Q: Which surface of the target does the binder cover? The target is a PEP-CTERM protein-sorting domain-containing protein from the bacterium Niveibacterium, and the binder is a 76-residue minibinder.
Target sequence: MIRTLTLAGLIALLPATSFAAPITSADGWQTFYFGDTGSSWLDAPAFDDTALPSHFELTLDHAALLQVTDGGFAGDRFDVQVNGKHLGFTSTVAAGTDDLGLDFDAAYASTTHSHGSWLLAAGSYTITGTAADSAFGAGIGALRVAEVPEPSSLAMLLGGLGLLGATRFARKR
Starting binder sequence: QEKKEKKEKRLLQKEYIKRFIKLMEEDLKEKGVPFNLAEILSDDDDDDDDDVDIDNMSYDELLKLAKKLWKFYKQQ

Predicted complex (target, then binder):
């Protein structure tokens, strides 16, 4: 029986690093903090006057999912940026006292907590974000890299046909 | 001008801060790290009574405790 409290619990409150440390799917959920609506993600709680803007480096040798979730109390929402450009918002949810703490797996799977998922091609990325909504004026969220299931034969076939079609359509007629 | 919006915001932040303190306590206990909130809140060897009641603390008191506990927690 594996409790899994070891790595996940340690990482959940203390981000491993906010300074350009590349993360992979093996690293699991990486925490960030935030303050009021509009604030940048931080590497420490907003009340810590040494907190710095948080950013996460990804180096992907294949396509993977970037997943982001709110934790703690429900109602927060994030504006996620990749390489300084808006990628998308996590889902809109009602504010409330549903509290999932640091159980980011449960939060990501829930309908009560804001989350999102985006496919990224192979490449190098810097991920940042802001609190688009901060229902309590402070909070904790997390992001991770998730593996895409192995392509099926159909997905690989469609991918091949899509590349051929995209080159014809991309030439713009 | 409404100070009521600021008061309501502090009330919500107070609940968040109390919860964050409890999360740090739970993690420290799970890791077997000894700590005493009264000692952490007091910088010196003042009264180290373990009777710290976060549910009866003001926002400013909770914020002070959270900052000091966070500093302690980061070093663990």
């Amino acid at each position: 029986m594996i409790r899994t409290l070891t790595l996940a619990g340690l990482i959940a409150l203390l981000p491993a690093t906010s300074f350009a440390a590349p993360i992979t799917s093996a690293d699991g959920w990486q925490t960030f903090y935030f303050g009021d609506t509009g604030s940048s993600w931080l590497d420490a709680p907003a009340f810590d006057d040494t907190a710095l803007p948080s950013h996460f480096e990804l180096t992907l040798d294949h396509a993977a999912l970037l997943q982001v979730t709110d934790g703690g109390f429900a109602g927060d929402r994030f504006d996620v940026q990749v390489n300084g450009k808006h990628l998308g918002f996590t889902s809109t949810v009602a504010a409330g006292t549903d509290d999932l703490g640091l159980d980011f797996d449960a939060a990501y799977a829930s309908t009560t907590h804001s989350h999102g998922s985006w496919l990224l091609a192979a490449g190098s990325y810097t991920i940042t974000g802001t609190a688009a909504d901060s229902a309590f004026g402070a909070g904790i969220g997390a992001l991770r890299v998730a593996e895409v299931p192995e392509p099926s034969s159909l997905a690989m076939l469609l991918g091949g046909l899509g590349l051929l079609g995209a080159t014809r359509f991309a030439r713009k007629r | 001008q409404e100070k009521k919006e600021k008061k309501e915001k502090r009330l919500l932040q107070k609940e968040y801060i109390k919860r964050f303190i409890k999360l740090m306590e739970e993690d420290l206990k799970e890791k077997g790290v000894p700590f005493n909130l009264a000692e952490i809140l007091s910088d010196d060897d003042d009264d180290d009574d373990d009777d710290v009641d976060i549910d009866n603390m003001s926002y400013d008191e909770l914020l002070k405790l959270a900052k000091k506990l966070w500093k302690f927690y980061k070093q663990q």

A: The binder lays helix 1 and helix 3 across a greasy patch with an acidic rim. These structures and outcomes are all computed; none is a measurement. On the target, the patch includes Leu13, Leu14, Tyr33, Pro45, Phe47, Phe73, Phe136 and Ile140, with Asp36, Asp48 and Asp99 around it. The binder's Phe20 reaches Leu13, Tyr33, Pro45, Phe47 and Ile140, while its Trp70 covers much of the same area from helix 3 and hydrogen-bonds to Asp48. Three binder residues form salt bridges at the rim: Lys9 with Asp36, Arg19 with Asp99 and Lys74 with Asp48. The starting design is the first reference.

Q: Start late in helix 1, at the binder's Glu30. Does E30V disrupt the binder's association with the target?

A: No, association is predicted to be unaffected. Glu30 only grazes target Leu5, and Val30 makes no lasting contact at all. Little was there to lose, which probably explains the tie. The reference stays as it was.

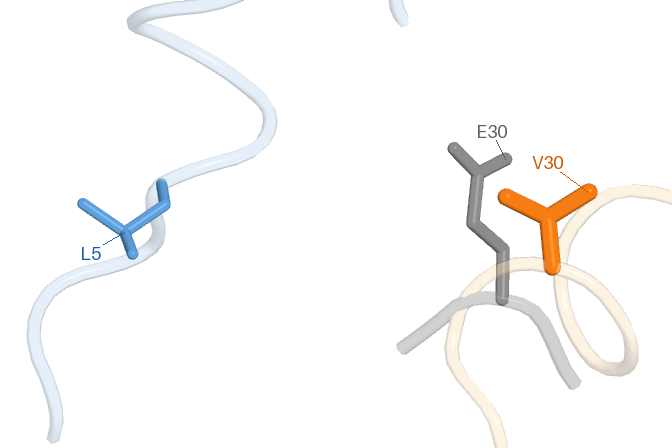
Close-up of E30V, with the old side chain in gray, the new one in orange and target residue Leu5 in blue. Here and below, any dashes link polar atoms that lie close in one sampled model; only those that persist from model to model count as bonds in the text.

Q: What about a much larger side chain there? Is the binder a worse binder after E30W than the reference is?

A: No, it is predicted to bind about the same. Trp30 settles against target Leu7, where Glu30 had only a glancing touch on Leu5. That is one new greasy contact at the margin of the interface, apparently too little to matter. The reference is unchanged.

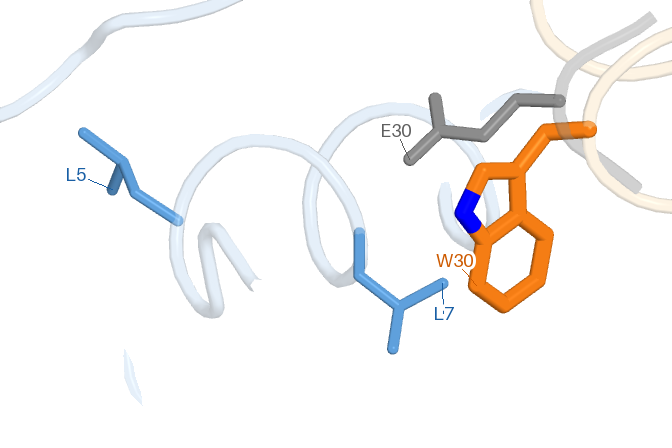
Close-up of E30W, with target residues Leu5 and Leu7 drawn.

Q: Now the middle of helix 1, where the binder's Tyr16 lies against the target. Tag the Y16I candidate: better, worse or tie?

A: Worse, by prediction. Tyr16 rests on target Ala138 and Gly139. Ile16 touches Ala138, Phe73 and Phe136 instead, so it has more neighbors, yet the whole binder shifts. Elsewhere the binder's Arg19 loses Phe73, Phe20 loses Leu13 and Trp70 loses Leu14. A likely reason is that isoleucine lacks the flat aromatic ring that suits this spot. The substitution is dropped.

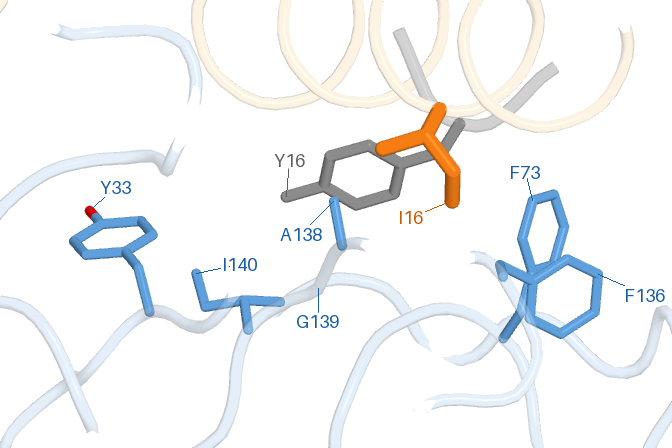
Close-up of Y16I, with target residues Tyr33, Phe73, Phe136, Ala138, Gly139 and Ile140 drawn.

Q: Back to the end of helix 1. Does E30L disrupt the binder's association with the target?

A: No, association is again predicted to be unaffected. Leu30 finds no lasting partner on the target, and the light touch of Glu30 on Leu5 goes. As with valine, removing the negative charge here seems to cost nothing, and the added greasy surface earns nothing. The reference remains in place.

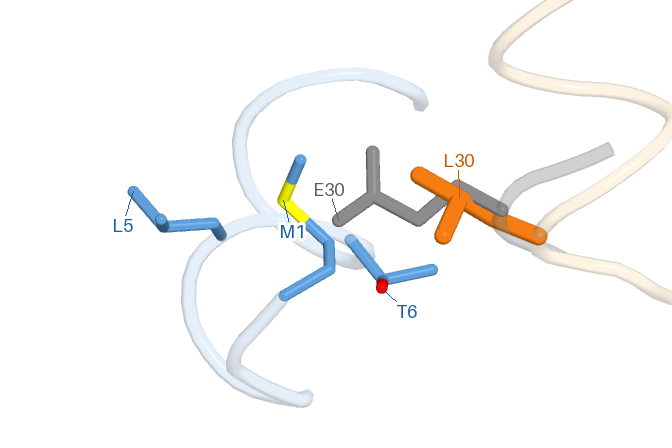
Close-up of E30L, with target residues Met1, Leu5 and Thr6 drawn.

Q: Turn to helix 3, where the binder's Lys67 lies along target Phe47. Is the binder a worse binder after K67R than the reference is?

A: Yes, it is predicted to bind worse, even though the local contact looks richer. Arg67 still lies against Phe47 and its side chain adds a hydrogen bond to that residue's backbone. Meanwhile the binder's Phe20 and Tyr73 lose Leu13, and Trp70 loses Leu14. The bulkier arginine may fit less easily beside the greasy core, so the local gain comes with losses around it. Lysine stays at 67.

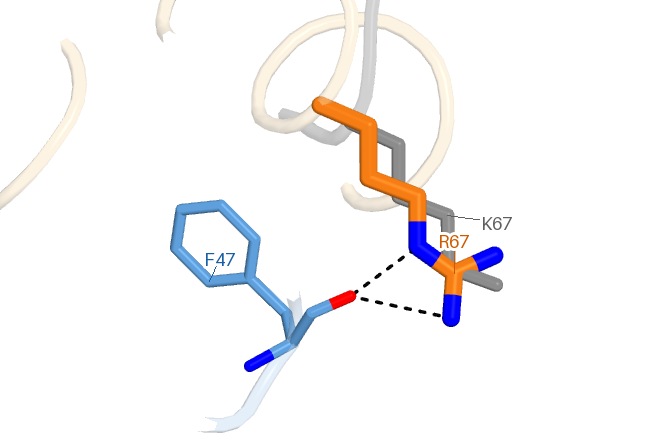
Close-up of K67R, with target residue Phe47 drawn.

Q: Position 16 again, with the other branched greasy side chain. Tag the Y16L candidate: better, worse or tie?

A: Worse, by prediction. Leu16 keeps Ala138 and picks up Phe73, but it gives up Gly139, and the pose moves. The same three contacts disappear as with isoleucine: Arg19 to Phe73, Phe20 to Leu13 and Trp70 to Leu14. Two aliphatic side chains have now failed to stand in for the tyrosine, which again points to a role for the aromatic ring. The reference keeps Tyr16.

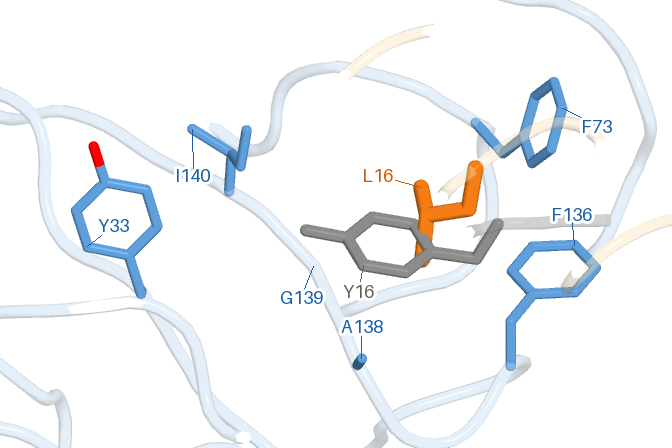
Close-up of Y16L, with target residues Tyr33, Phe73, Phe136, Ala138, Gly139 and Ile140 drawn.

Q: Further along helix 1 is the binder's Leu23. Does L23F disrupt the binder's association with the target?

A: Yes, association is predicted to be disrupted. Leu23 has only light contact with target Leu13 and Leu102, whereas Phe23 sits firmly against Leu102. The binder's Lys74 also gains a hydrogen bond to Thr50, but Trp70 loses Leu14. Perhaps the larger ring is a poor fit in this space; the contacts alone do not settle it. Leu23 is retained.

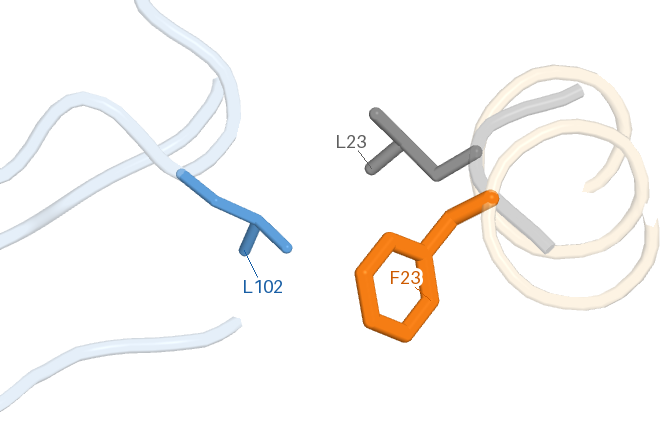
Close-up of L23F, with target residue Leu102 drawn.

Q: Next comes a pair: Q13R in helix 1 and V52I in the loop before helix 3. Is the binder a worse binder after Q13R+V52I than the reference is?

A: Yes, it is predicted to bind worse. Gln13 merely brushes target Asp36, Phe136 and Gly137. Arg13 forms a salt bridge with Asp36, hydrogen-bonds through its side chain to the backbone of Gly137, and lies against Gly137 and Ala138. Position 52 has no lasting target contact before or after. Still, the pose shifts, Phe20 and Tyr73 lose Leu13, and Trp70 loses Leu14. New polar contacts at the edge may not repay losses in the greasy center, though the pair cannot say which substitution is responsible. Neither is kept.

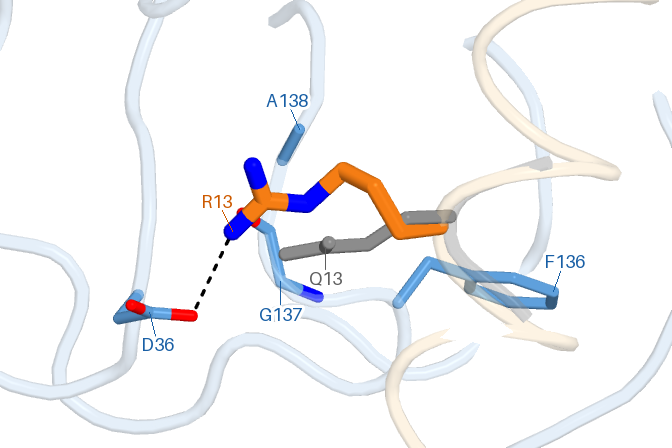
Close-up of Q13R from the Q13R+V52I candidate, with target residues Asp36, Phe136, Gly137 and Ala138 drawn.

Q: On helix 3, the binder's Leu63 also meets target Phe47. Tag the L63K candidate: better, worse or tie?

A: Worse, by prediction. Leu63 lies against Phe47, and Lys63 has no lasting contact with the target. The pose shifts, and Phe20, Trp70 and Tyr73 lose their contacts with Leu13 or Leu14. The likely reason is simple: a charged side chain replaces a greasy one that was facing an aromatic ring. Leu63 stays.

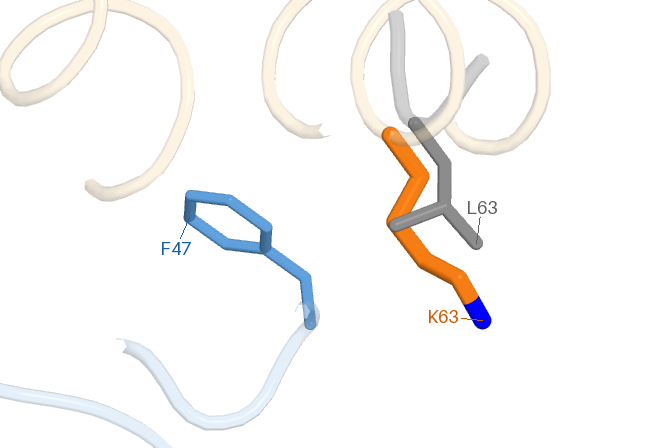
Close-up of L63K, with target residue Phe47 drawn.

Q: If greasy contact with Phe47 matters, position 67 might take a greasy residue. Does K67I disrupt the binder's association with the target?

A: Yes, association is predicted to be severely disrupted. Lys67 lies along Phe47, but with Ile67 the model does not settle on a reliable way for the two proteins to dock, so there are no new contacts to interpret. One possibility is that the site, with acidic residues near Phe47, needs a positive charge here. Since arginine keeps the charge and is also predicted to be worse, charge alone is not enough. The reference still has Lys67.

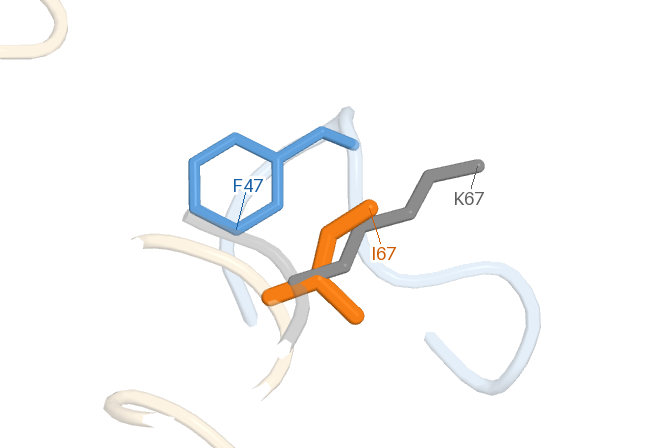
Close-up of K67I, with target residue Phe47 drawn.

Q: Position 30 has been tried with three uncharged side chains. Is the binder a worse binder after E30K than the reference is?

A: Yes, it is predicted to bind worse. Lys30 has no steady contact, just like Val30 and Leu30, but this time the pose shifts. Phe20 and Tyr73 lose Leu13, and Trp70 loses Leu14. What sets lysine apart from the tolerated residues is its positive charge, which may be unwelcome here, but the listed contacts do not show why. Glu30 remains.

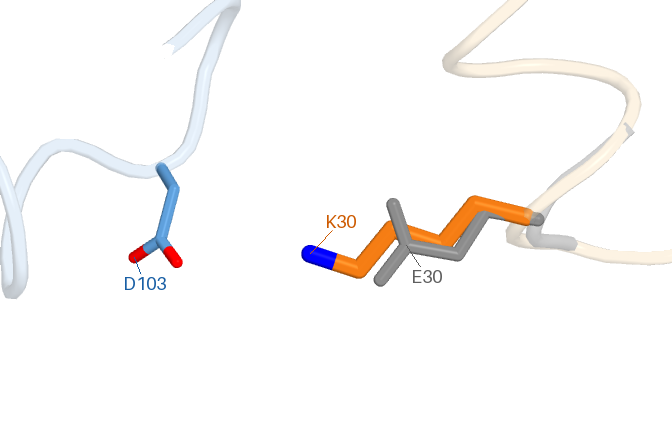
Close-up of E30K, with the old binder laid onto the new pose and target residue Asp103 drawn.

Q: Position 13 now gets an aromatic residue on its own. Tag the Q13F candidate: better, worse or tie?

A: Better, by prediction. Where Gln13 only brushes the target, Phe13 lies against Gly137 and Ala138, and its backbone hydrogen-bonds to the backbone of Phe136. A greasy ring probably suits this stretch better than a polar side chain does. Q13F is carried forward, and the design containing it becomes the reference.

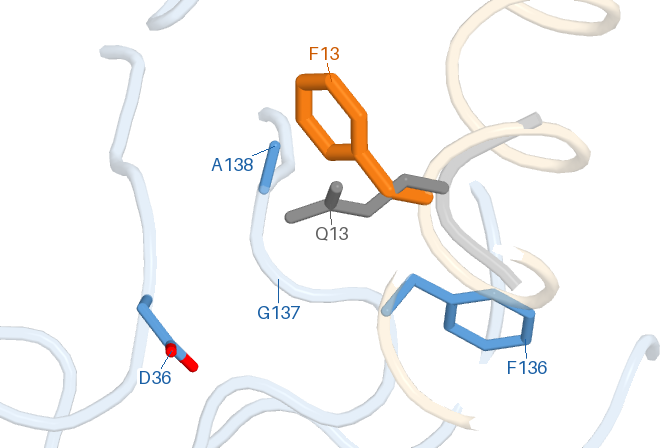
Close-up of Q13F, with target residues Asp36, Phe136, Gly137 and Ala138 drawn.

Q: On that new reference, two more helix 1 residues change together. Does Y16F+R19M disrupt the binder's association with the target?

A: No, association is predicted to be strongly promoted. Phe16 keeps all the contacts Tyr16 has in this reference, with target Phe47, Ala138 and Gly139. Arg19 touches Phe73 and Asp99 and forms a salt bridge with Asp99; Met19 gives that up, keeps Phe73 and adds Ile140. Trading polar groups for greasy ones may suit this patch, but the pair does not show how much each substitution contributes. Both are carried forward, so the reference now holds Q13F, Y16F and R19M.

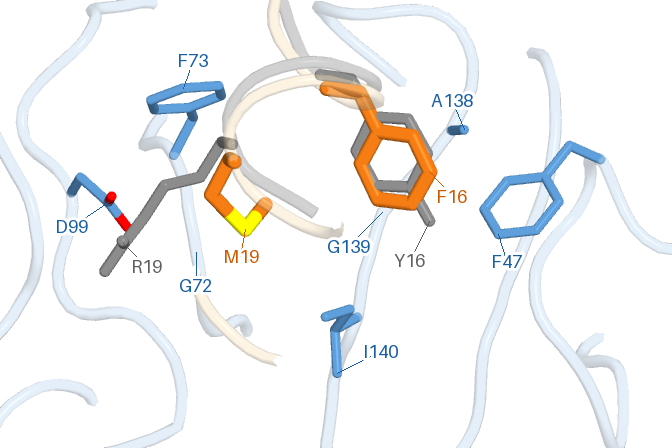
Close-up of Y16F+R19M, with target residues Phe47, Gly72, Phe73, Asp99, Ala138, Gly139 and Ile140 drawn.

Q: Next is another pair, L23I in helix 1 and N36S in the loop after it. Is the binder a worse binder after L23I+N36S than the reference is?

A: No, it is predicted to bind about the same. Ile23 keeps the contacts of Leu23 with target Gly101 and Leu102, as might be expected from two greasy side chains of similar size. Position 36 has no lasting target contact either way. Trp70 gains Ala44, while Phe20, Trp70 and Tyr73 all lose Leu13. Those losses accompany a tie here, so a missing Leu13 contact does not by itself foretell a weaker prediction. The reference is unchanged.

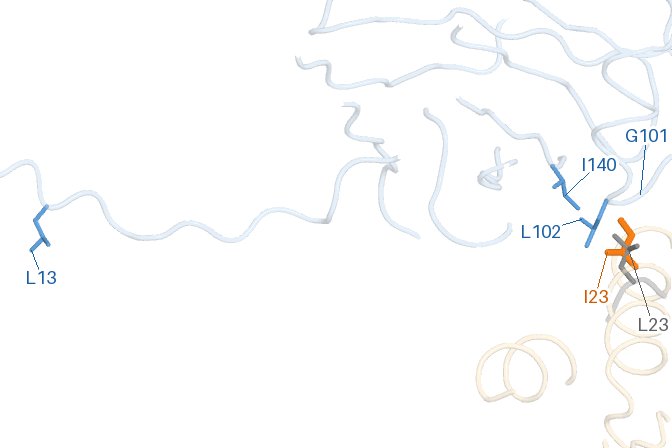
Close-up of L23I from the L23I+N36S candidate, with target residues Leu13, Gly101, Leu102 and Ile140 drawn.

Q: The binder's Phe20 sits in the middle of the patch. Tag the F20N candidate: better, worse or tie?

A: Worse, and by a wide margin, by prediction. Phe20 touches target Leu13, Tyr33, Pro45, Phe47 and Ile140 at once. With Asn20 no dependable docked arrangement emerges. A small polar side chain is probably a poor replacement for a large ring among so many greasy neighbors. Phe20 stays.

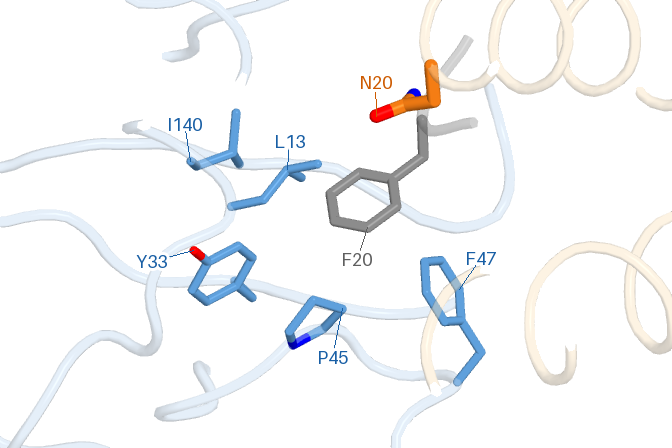
Close-up of F20N, with target residues Leu13, Tyr33, Pro45, Phe47 and Ile140 drawn.

Q: Now a pair spanning both helices: F16I in helix 1 and Y73K in helix 3. Does F16I+Y73K disrupt the binder's association with the target?

A: Yes, association is predicted to be severely disrupted. In the reference, Phe16 covers Phe47, Ala138 and Gly139, and Tyr73 lies against Leu13 and Leu14. The candidate yields no trustworthy docked arrangement. Losing an aromatic ring at each position, with a charge added beside two leucines, could plausibly account for this, but the two effects cannot be separated. Both original residues are kept.

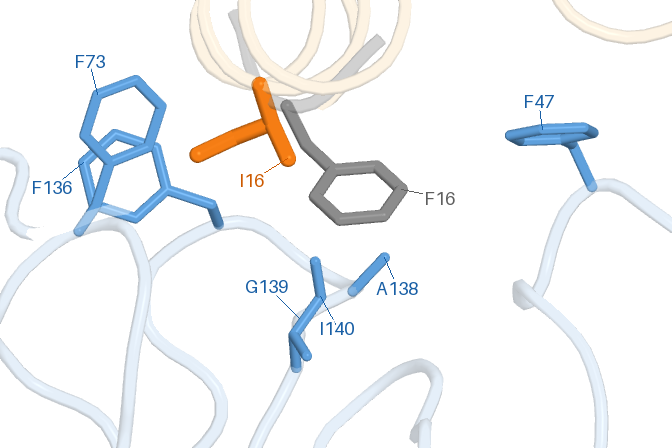
Close-up of F16I from the F16I+Y73K candidate, laid onto the earlier design's pose, with target residues Phe47, Phe73, Phe136, Ala138, Gly139 and Ile140 drawn.

Q: The binder's Lys22 is also in helix 1. Is the binder a worse binder after K22R than the reference is?

A: No, it is predicted to bind about the same. Neither Lys22 nor Arg22 has a steady target contact, and both carry a positive charge, so a tie is unsurprising. Trp70 loses Leu13, with no visible penalty. The reference keeps Lys22.

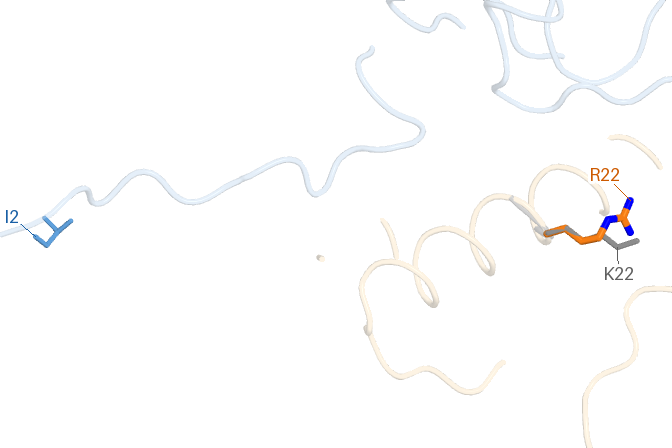
Close-up of K22R, with target residue Ile2 drawn.

Q: Last, position 13 again, this time in the current reference. Tag the F13I candidate: better, worse or tie?

A: Worse, by a large margin, by prediction. Phe13 lies against Gly137 and Ala138, with its backbone bonded to that of Phe136. With Ile13 the model finds no convincing docked pose. Isoleucine is greasy too, so greasiness alone seems insufficient; the aromatic ring probably matters. Phe13 stays.

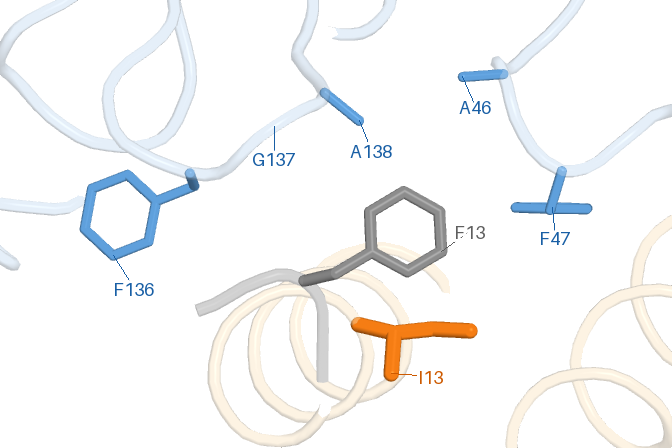
Close-up of F13I, laid onto the earlier design's pose, with target residues Ala46, Phe47, Phe136, Gly137 and Ala138 drawn.

Q: Which design stands at the end?

A: The best is the starting design plus Q13F, Y16F and R19M, predicted to bind far better than the start.
Final binder sequence: QEKKEKKEKRLLFKEFIKMFIKLMEEDLKEKGVPFNLAEILSDDDDDDDDDVDIDNMSYDELLKLAKKLWKFYKQQ

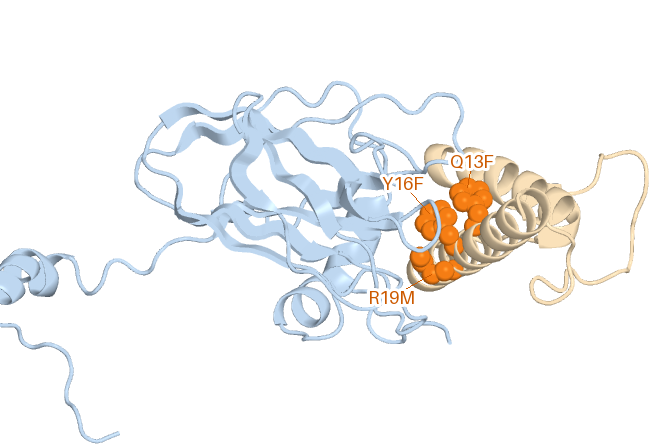
The whole final complex, with the target in pale blue, the binder in pale orange and the side chains that differ from the start shown as orange spheres.

Q: What, then, does this target want from a binder?

A: The predictions favor an aromatic-rich helix 1 pressed into the greasy patch. At position 13, phenylalanine is favored over glutamine and isoleucine; arginine also did poorly, though only alongside V52I. At 16, an aromatic ring is favored: isoleucine and leucine each did worse in place of tyrosine, while phenylalanine arrived in a strongly improved pair. Methionine at 19 shared that gain, so its own value is uncertain, but the pair improved despite losing a salt bridge. Phenylalanine at 20 looks essential, at least against asparagine.

On helix 3, the predictions favor leucine over lysine at 63, facing Phe47. They also favor lysine at 67, where it lies along Phe47 and, in the final model, pairs with Asp49; arginine is worse and isoleucine far worse. Trp70 makes broad contacts and Lys74 pairs with Asp48, as Lys9 does with Asp36 from helix 1, but none of these three was varied. Tyr73 changed only together with position 16, so its importance is unproven.

At the margins, position 30 tolerates valine, leucine or tryptophan but not lysine, and 22 accepts either lysine or arginine. Position 23 favors leucine over phenylalanine, with isoleucine tolerated alongside N36S. The main things to avoid are polar or charged side chains facing the greasy center, aliphatic stand-ins for the rings at 13 and 16, and the assumption that an extra hydrogen bond or salt bridge must help: K67R and Q13R+V52I each gained such contacts and were still predicted to be worse.